# Lab notebook: a 65-residue minibinder against 3-dehydroquinate dehydratase

Target, 3-dehydroquinate dehydratase from Lentilactobacillus: MIDIEFNRDKKTVADLIKLAHHQHIPVILSNHDFQATPDQQTLISRFQQMAARNADIAKIAVMPQNSQDVLTLLTATTIANQKLTIPLISMSMGELGKISRITGPQFGSTLSFATVGRASAPGQLSVEDVRKSFKILN

Starting binder: MDHLILAEVPPPDDRPGDVVSRIYFNGDLVAEFTEDEDGNVTVRLEDLDQVPPKARTVVLAFAAR

Folding the sequences together gives this model.
């Protein structure tokens, strides 16, 4: 599979998607904001545009500045999942957004990333902790 | 609620140079990826018949080279 940043030059992204699909390679379109969380409609629109550009998977990761930003990411994911047929992956980063990494199924995110034995980044969870949390929540 | 976890796990002690990743579906191992030091990738997939279509799409996307 290939992961392409959504905000790159639109023609380049479109050419890469066509090339990947001609070679039967799945495409993830991603958007990352390491500084902030865009508003709810912006996030929904980005998911919709990723699907409209023939992504096989749409992925958004954003940095919360407060608890409302975490809710914004989760709300946008819920709404986009109701409108779209492709799988979504979303996360609110950092310690403040940690809850978004364990509540994914409840809000329409298909996959969470975890590590075993090392929490090397803020907000990252061990696979054991994520599995335990899913058993409790689901 | 159906969910995937992708995790990098420690390699086996006798192959410390391998990079090993696993995908779990609702806690059950459904895929494992091993890249050796030469860049060769081995993919082990479990039976995905019980994995819903959206989750299956994600597993298969990560399994594709």
């Amino acid at each position: 599979m290939i992961d392409i940043e959504f905000n790159r030059d639109k023609k380049t992204v479109a050419d890469l998607i066509k090339l990947a699909h001609h070679q039967h390679i799945p495409v993830i379109l991603s958007n990352h904001d390491f500084q902030a969380t865009p508003d709810q409609q912006t996030l929904i629109s980005r998911f919709q545009q990723m699907a409209a550009r023939n992504a096989d998977i749409a992925k958004i990761a954003v940095m919360p500045q407060n608890s409302q930003d975490v809710l914004t990411l989760l709300t946008a994911t819920t709404i986009a999942n109701q409108k779209l047929t492709i799988p979504l992956i979303s996360m609110s980063m950092g310690e403040l957004g940690k809850i978004s990494r364990i509540t994914g199924p409840q809000f329409g995110s298909t996959l969470s990333f975890a590590t075993v034995g090392r929490a090397s980044a803020p907000g990252q969870l061990s696979v054991e902790d994520v599995r335990k949390s899913f058993k409790i929540l689901n | 609620m159906d969910h995937l976890i992708l995790a990098e796990v420690p390699p086996p002690d006798d192959r410390p140079g391998d990079v090993v990743s696993r995908i779990y579906f609702n806690g059950d191992l459904v895929a494992e990826f091993t890249e050796d030091e030469d860049g060769n990738v081995t993919v082990r997939l479990e039976d995905l018949d019980q994995v819903p279509p959206k989750a299956r799409t994600v597993v298969l996307a990560f399994a594709a080279r």

## The site

The target enzyme catalyses a step of the shikimate pathway. All structures and binding outcomes here are computed, not measured at the bench, and whether any design really binds is unknown.

The binder's first strand, residues 4 to 8, pairs backbone to backbone with the target from T110 to V116. I5 leans toward a target helix carrying V130, R131 and F134. The binder's last helix covers a greasy patch including the target's I28, I57, P87 and L111, while Y24 and G27 sit near R131. Every mutation below is in the binder, and each round starts from the working design, the best so far.

## First strand and last helix

Round 1 joins L to M at position 6 with F to I at position 62. L6 sits mid-strand, against the target's L111 and F113, with backbone hydrogen bonds to S112 and A114; F62 covers M1 and I28 from the helix. Logged L6M with F62I. Predicted affinity for the target: worsened. Neither new side chain is placed with confidence, so new contacts can't be read. Losing the aromatic ring at 62 may contribute, but the pair can't be separated. Neither mutation is kept.

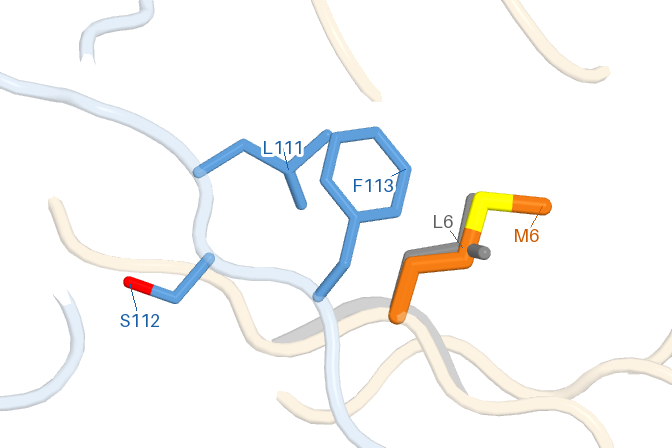
Close-up of L to M at position 6, with the old side chain gray, the new one orange, and the target's L111, S112 and F113 blue. The close-ups each come from a single predicted structure, whose polar contacts are dashed; some don't hold up in repeat predictions, and the text doesn't count them.

Round 2 makes V to I at position 58. V58 lies on the helix face against the target's I57, P87, T110 and L111. The predicted effect of V58I on binding, judged against the working design, is neutral, so V58 stays. I58 keeps all four contacts and adds I89, while Y24 loses V127. The pocket probably already has most of the greasy surface it needs from valine.

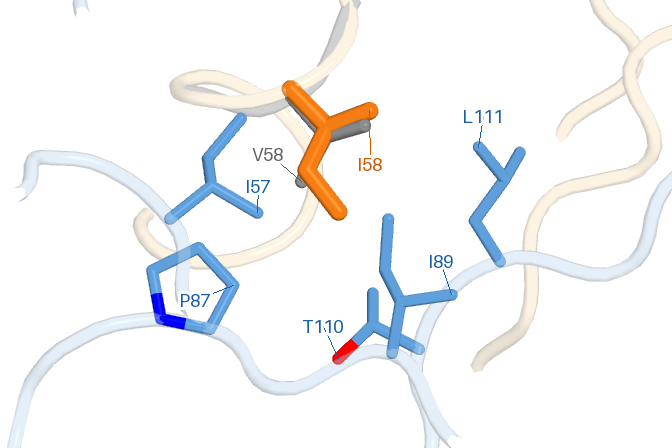
Close-up of V to I at position 58, with the target's I57, P87, I89, T110 and L111.

Round 3 combines H to Y at position 3 with F to L at position 62. H3, just before the strand, touches the target's P105 and F134; F62 again covers M1 and I28. With both in place, the binder is predicted to underperform the working design, which carries on unchanged. The model can't settle either new side chain. As in round 1, an aromatic ring at 62 gives way to an aliphatic chain, though H3Y could equally be at fault.

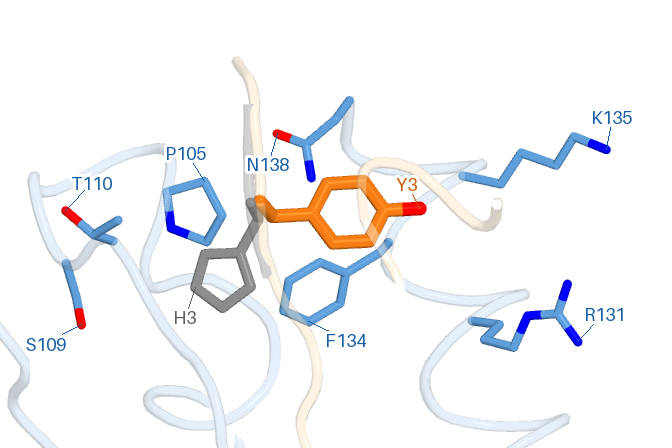
Close-up of H to Y at position 3, with the target's P105, S109, T110, R131, F134, K135 and N138.

Round 4 brings D to V at position 2 and L to E at position 6. D2 only grazes the target's P105, while L6 fills the greasy space by L111 and F113 and pairs with S112 and A114. Logged D2V with L6E. Predicted affinity for the target: worsened. Both are dropped. Neither replacement has a reliable position. A negative charge facing L111 and F113 is a likely problem, but D2V is not ruled out.

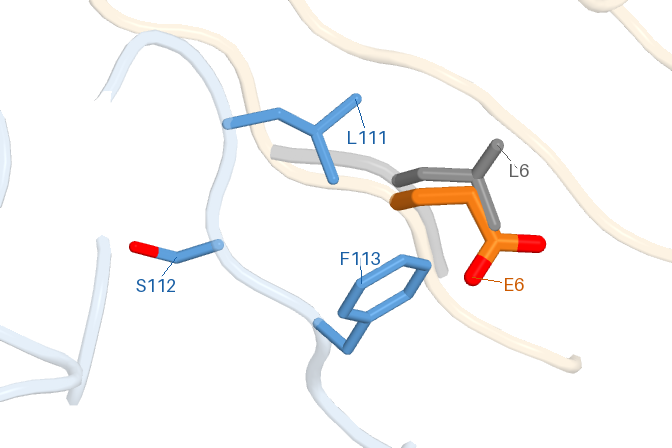
Close-up of L to E at position 6, with the target's L111, S112 and F113.

Round 5 tests A to I at position 64, near the binder's C-terminus, where A64 touches the target's P26 and shares a backbone hydrogen bond with M1. The predicted effect of A64I, judged against the working design, is neutral, and A64 is retained. I64 keeps both contacts. F62 gains L111, while V9 loses V116 and Y24 loses V127. The extra bulk seems to find little new surface to cover.

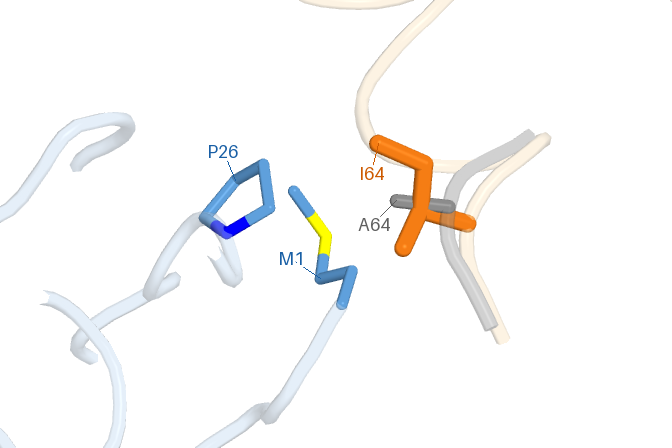
Close-up of A to I at position 64, with the target's M1 and P26.

## The loop at R131 and the strand's leading end

Round 6 unites V to P at position 9 with G to D at position 27. V9, just past the strand, rests on the target's V116; G27, in a loop, makes a backbone hydrogen bond to R131. With both in place, the binder is predicted to outbind the working design by a wide margin. Both mutations carry forward.

P9 now only brushes V116. D27 keeps the backbone bond and adds a salt bridge to R131. F62 gains L111, but A7 loses A114, P10 loses V116 and Y24 loses V127. Opposite charges at 27 and R131 offer a plausible reason, although this round alone can't divide the credit.

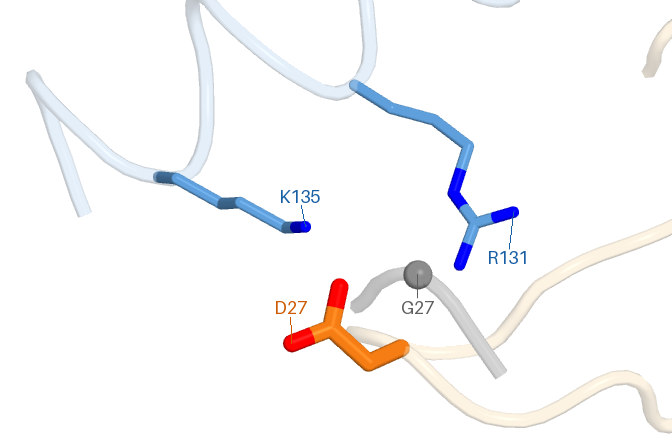
Close-up of G to D at position 27, with the target's R131 and K135.

Round 7 puts L to Q at position 4, the start of the strand, where L4 lies on the target's T110 and L111 and bonds through its backbone to T110 and S112. Logged L4Q. Predicted affinity for the target: much worsened. L4 is restored. Q4 has no dependable placement. A polar amide is probably a poor substitute for a greasy side chain beside L111.

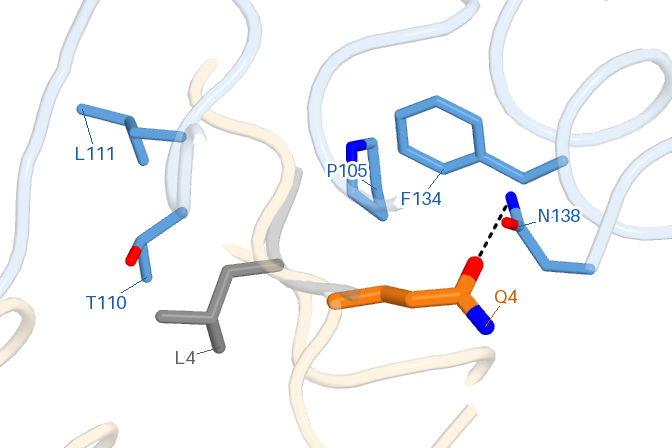
Close-up of L to Q at position 4, with the target's P105, T110, L111, F134 and N138.

Round 8 takes D to I at position 2, alone this time; D2 still only grazes the target's P105. The predicted effect of D2I on binding, judged against the working design, is a large reduction, and D2 remains. I2 reaches S109 and T110 as well, but all its contacts are slight, even as Y24 regains V127. A likely reason is that an exposed greasy side chain replaces a charged one without being properly buried.

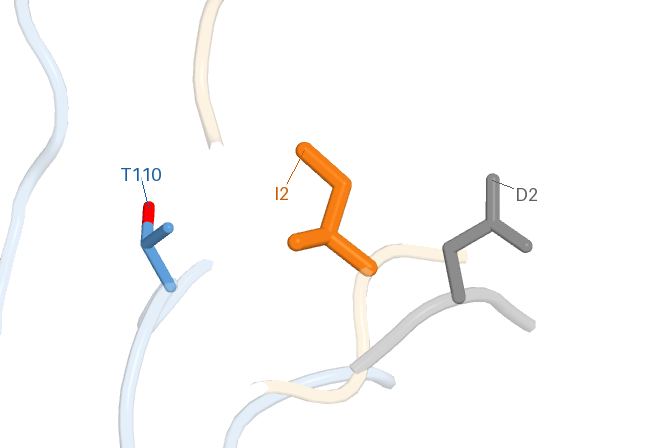
Close-up of D to I at position 2, with the target's T110.

Round 9 changes A to Q at position 55, on the helix, where A55 makes slight contact with the target's T110. With A55Q in place, the binder is predicted to match the working design, and A55 is kept. Q55 sits more fully on T110. Y24 regains V127 and A61 gains I28, but T57 loses P87 and A64 loses P26. These small gains and losses may simply offset one another.

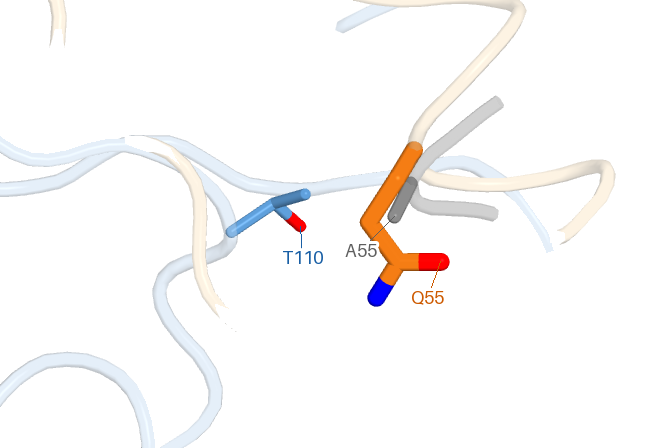
Close-up of A to Q at position 55, with the target's T110.

## Strand edge and chain ends

Round 10 turns E to D at position 8, the end of the strand, where E8 shares backbone hydrogen bonds with the target's A114 and V116. Logged E8D. Predicted affinity for the target: worsened. E8 stays. D8 keeps the bond to A114 but loses the one to V116. Since the charge is unchanged, the shorter side chain, and the weaker strand pairing that comes with it, are the likeliest suspects.

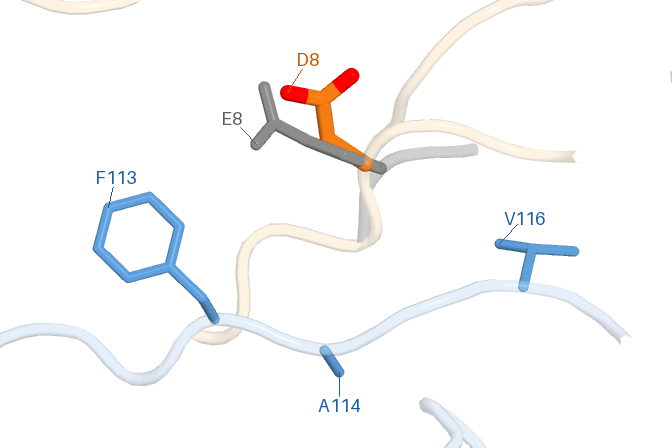
Close-up of E to D at position 8, with the target's F113, A114 and V116.

Round 11 pairs D to I at position 2 with I to L at position 5. D2 grazes the target's P105; I5 packs against V130, R131 and F134. The predicted effect of the pair, judged against the working design, is a large reduction, and neither is adopted. L5 gains S112 and A114 but gives up F134, while I2 again makes only slight contacts. E8 gains F113, and D27 gains a salt bridge to K135. D2I did as badly alone, so it may account for the result; I5L remains unresolved.

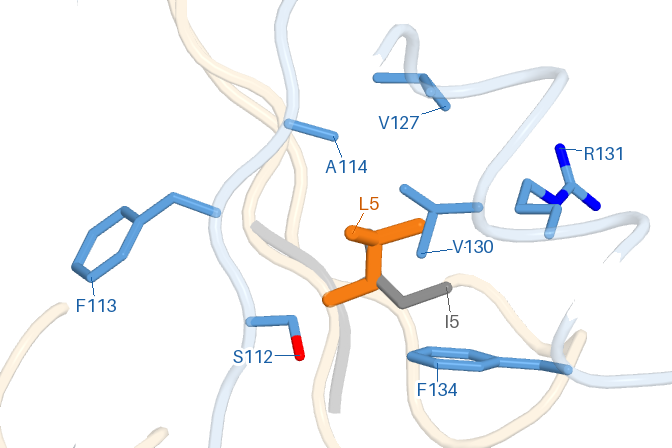
Close-up of I to L at position 5, with the target's S112, F113, A114, V127, V130, R131 and F134.

Round 12 returns to position 64 with A to V. A64 touches the target's P26 and shares its backbone bond with M1. With A64V in place, the binder is predicted to underperform the working design, so alanine holds its place. V64 keeps both contacts, and Y24 even regains V127. The contacts don't explain the drop, particularly as the larger isoleucine was neutral in the earlier working design.

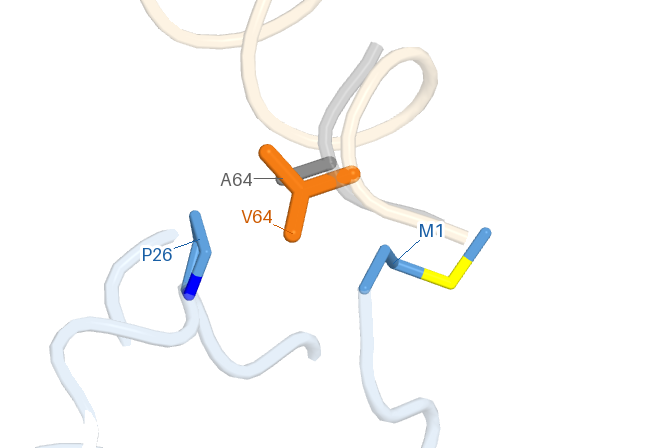
Close-up of A to V at position 64, with the target's M1 and P26.

Round 13 swaps M to R at position 1, where the binder's M1 lies across the target's P105, Q106 and N138. Logged M1R. Predicted affinity for the target: worsened. M1 is kept. R1 still meets P105 and N138 but leaves Q106. E8 gains F113 and A114, and Y24 regains V127, without rescuing the prediction. A charged side chain may suit this partly greasy spot less well than methionine.

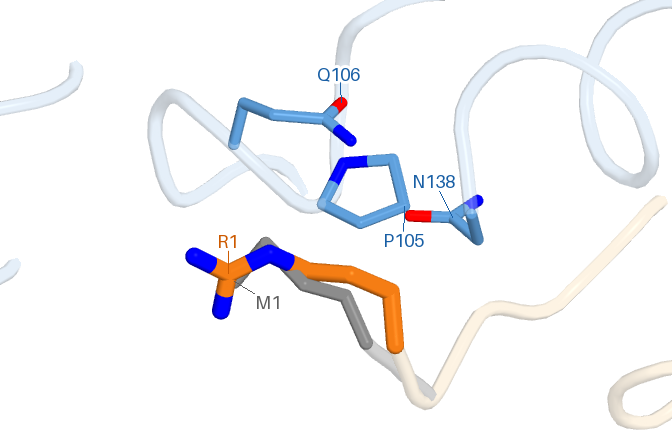
Close-up of M to R at position 1, with the target's P105, Q106 and N138.

Round 14 links L to W at position 6 with R to Y at position 65. L6 packs on the target's L111 and F113 and pairs with S112 and A114; R65, the last residue, lightly touches M1. The predicted effect of the pair, judged against the working design, is a large reduction, and both are discarded. W6 retains every contact of L6, P10 regains V116, and Y65 grazes I25 instead of M1. The contacts don't account for the loss; tryptophan's bulk is one possibility.

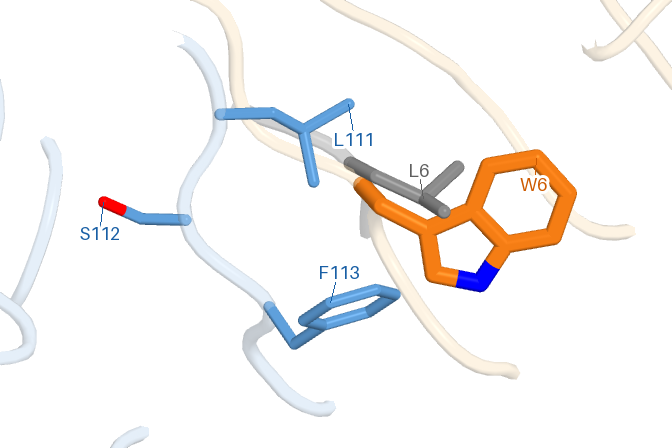
Close-up of L to W at position 6, with the target's L111, S112 and F113.

## Helix face and loop position 27

Round 15 tries A to M at position 61, on the helix, where A61 touches the target's P26. With A61M in place, the binder is predicted to underperform the working design badly, and A61 stays. M61 reaches M1, P26, D56 and I57. Y24 regains V127 and D27 gains a salt bridge to K135, yet K54 loses T85, T57 loses P87 and V58 loses T110. The larger side chain probably disturbs the helix's fit.

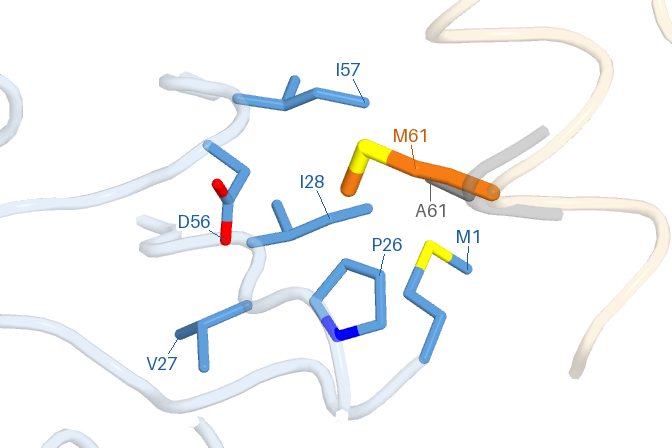
Close-up of A to M at position 61, with the target's M1, P26, V27, I28, D56 and I57.

Round 16 converts D to S at position 27, where D27 holds the target's R131 by a backbone hydrogen bond and a salt bridge. Logged D27S. Predicted affinity for the target: worsened. D27 remains. S27 keeps the backbone bond but has no salt bridge, and Y24's recovered contact with V127 doesn't compensate. Loss of the negative charge is the natural explanation.

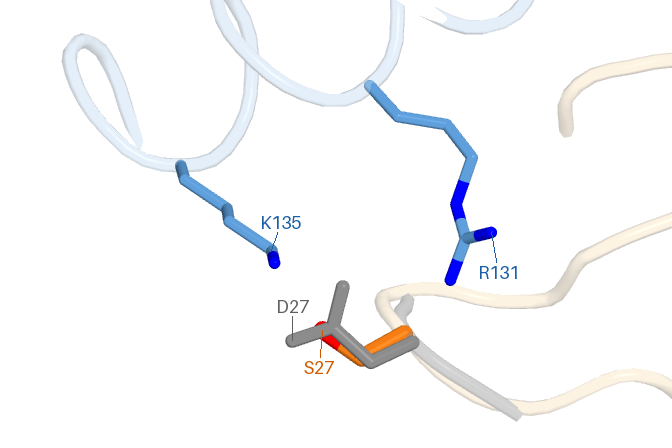
Close-up of D to S at position 27, with the target's R131 and K135.

Round 17 replaces A with S at position 55, where A55 lightly touches the target's T110. The predicted effect of A55S on binding, judged against the working design, is neutral, and A55 is retained. S55 makes the same light contact. Elsewhere, E8 gains F113, K54 gains a hydrogen bond to T85's backbone, and T57 trades P87 for I57, while A64 loses P26. A small polar group seems to matter little here.

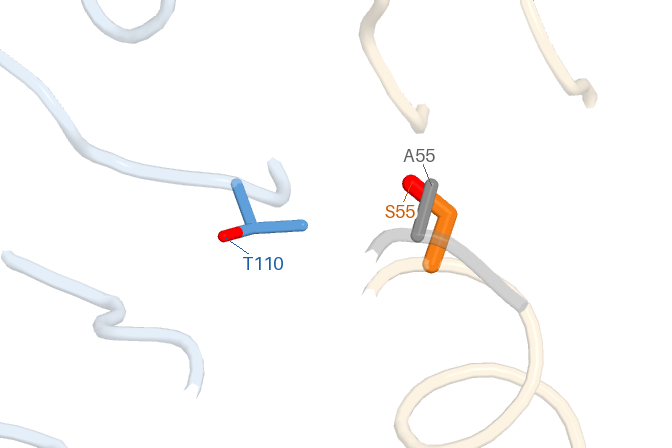
Close-up of A to S at position 55, with the target's T110.

Round 18 tests D to Q at position 27, again replacing the residue that bonds to the target's R131 through its backbone and its charge. With D27Q in place, the binder is predicted to underperform the working design, so D27 stays. Q27 keeps the backbone bond, adds side-chain hydrogen bonds to R131's backbone and side chain, and packs against K135. Even so, a neutral amide can't form the salt bridge, which probably outweighs these gains.

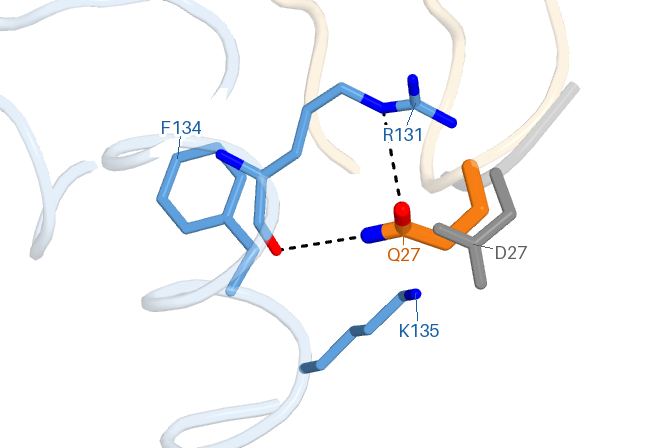
Close-up of D to Q at position 27, with the target's R131, F134 and K135.

Round 19 introduces F to Y at position 62, on the helix, where F62 packs against the target's M1, I28 and L111. Logged F62Y. Predicted affinity for the target: improved. Y62 joins the working design. It keeps all three contacts and adds F113; T57 gains I57, while A64 loses P26. Tyrosine preserves the aromatic ring and adds a polar hydroxyl, a combination that appears to suit this spot.

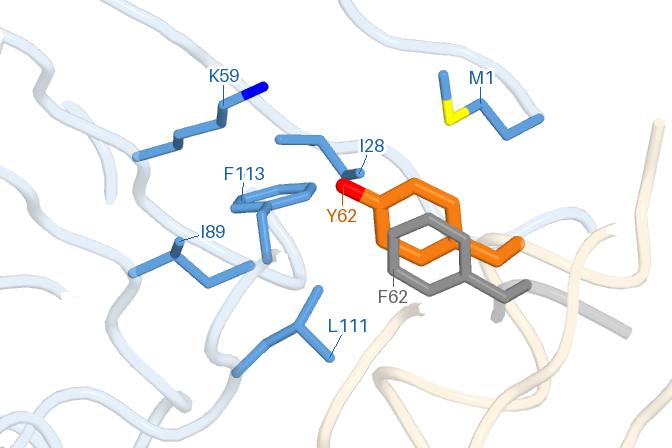
Close-up of F to Y at position 62, with the target's M1, I28, K59, I89, L111 and F113.

## The assembled interface

The overall best is the design from round 19, carrying V9P, G27D and F62Y. It is predicted to bind far better than the starting design.

Final binder: MDHLILAEPPPPDDRPGDVVSRIYFNDDLVAEFTEDEDGNVTVRLEDLDQVPPKARTVVLAYAAR

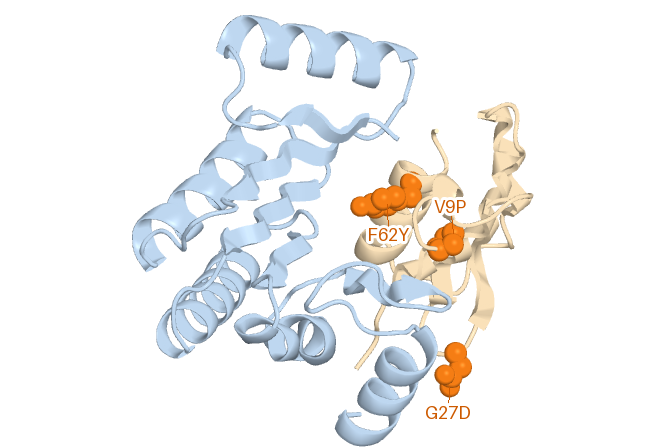
The whole final complex, with the target pale blue, the binder pale orange, and the side chains that differ from the start shown as orange spheres.

## What this target wants from a binder

The predictions favor a strand that pairs with the target from T110 to V116. Position 4 needs a greasy side chain; glutamine costs a great deal. Leucine is the safest choice at position 6, though each alternative there was tested alongside another mutation. Position 8 favors glutamate over the shorter aspartate. I5 covers V130, R131 and F134, but its replacement was never tested alone.

At position 27, the predictions favor a negative charge facing R131: serine and glutamine both do worse, even though glutamine makes more hydrogen bonds. The separate contribution of V9P remains unknown.

On the helix, position 62 wants an aromatic side chain, with tyrosine predicted better than phenylalanine. The aliphatic swaps fared worse, but always with a partner mutation. Position 61 should stay small. Position 58 accepts valine or isoleucine, and position 55 tolerates alanine, serine or glutamine.

Near the chain ends, avoid isoleucine at position 2 and arginine at position 1. Position 64 is best left as alanine, since valine is predicted worse for no clear reason. Throughout, added contacts alone are a poor guide: A61M and D27Q both gain some, and both are predicted to lose affinity.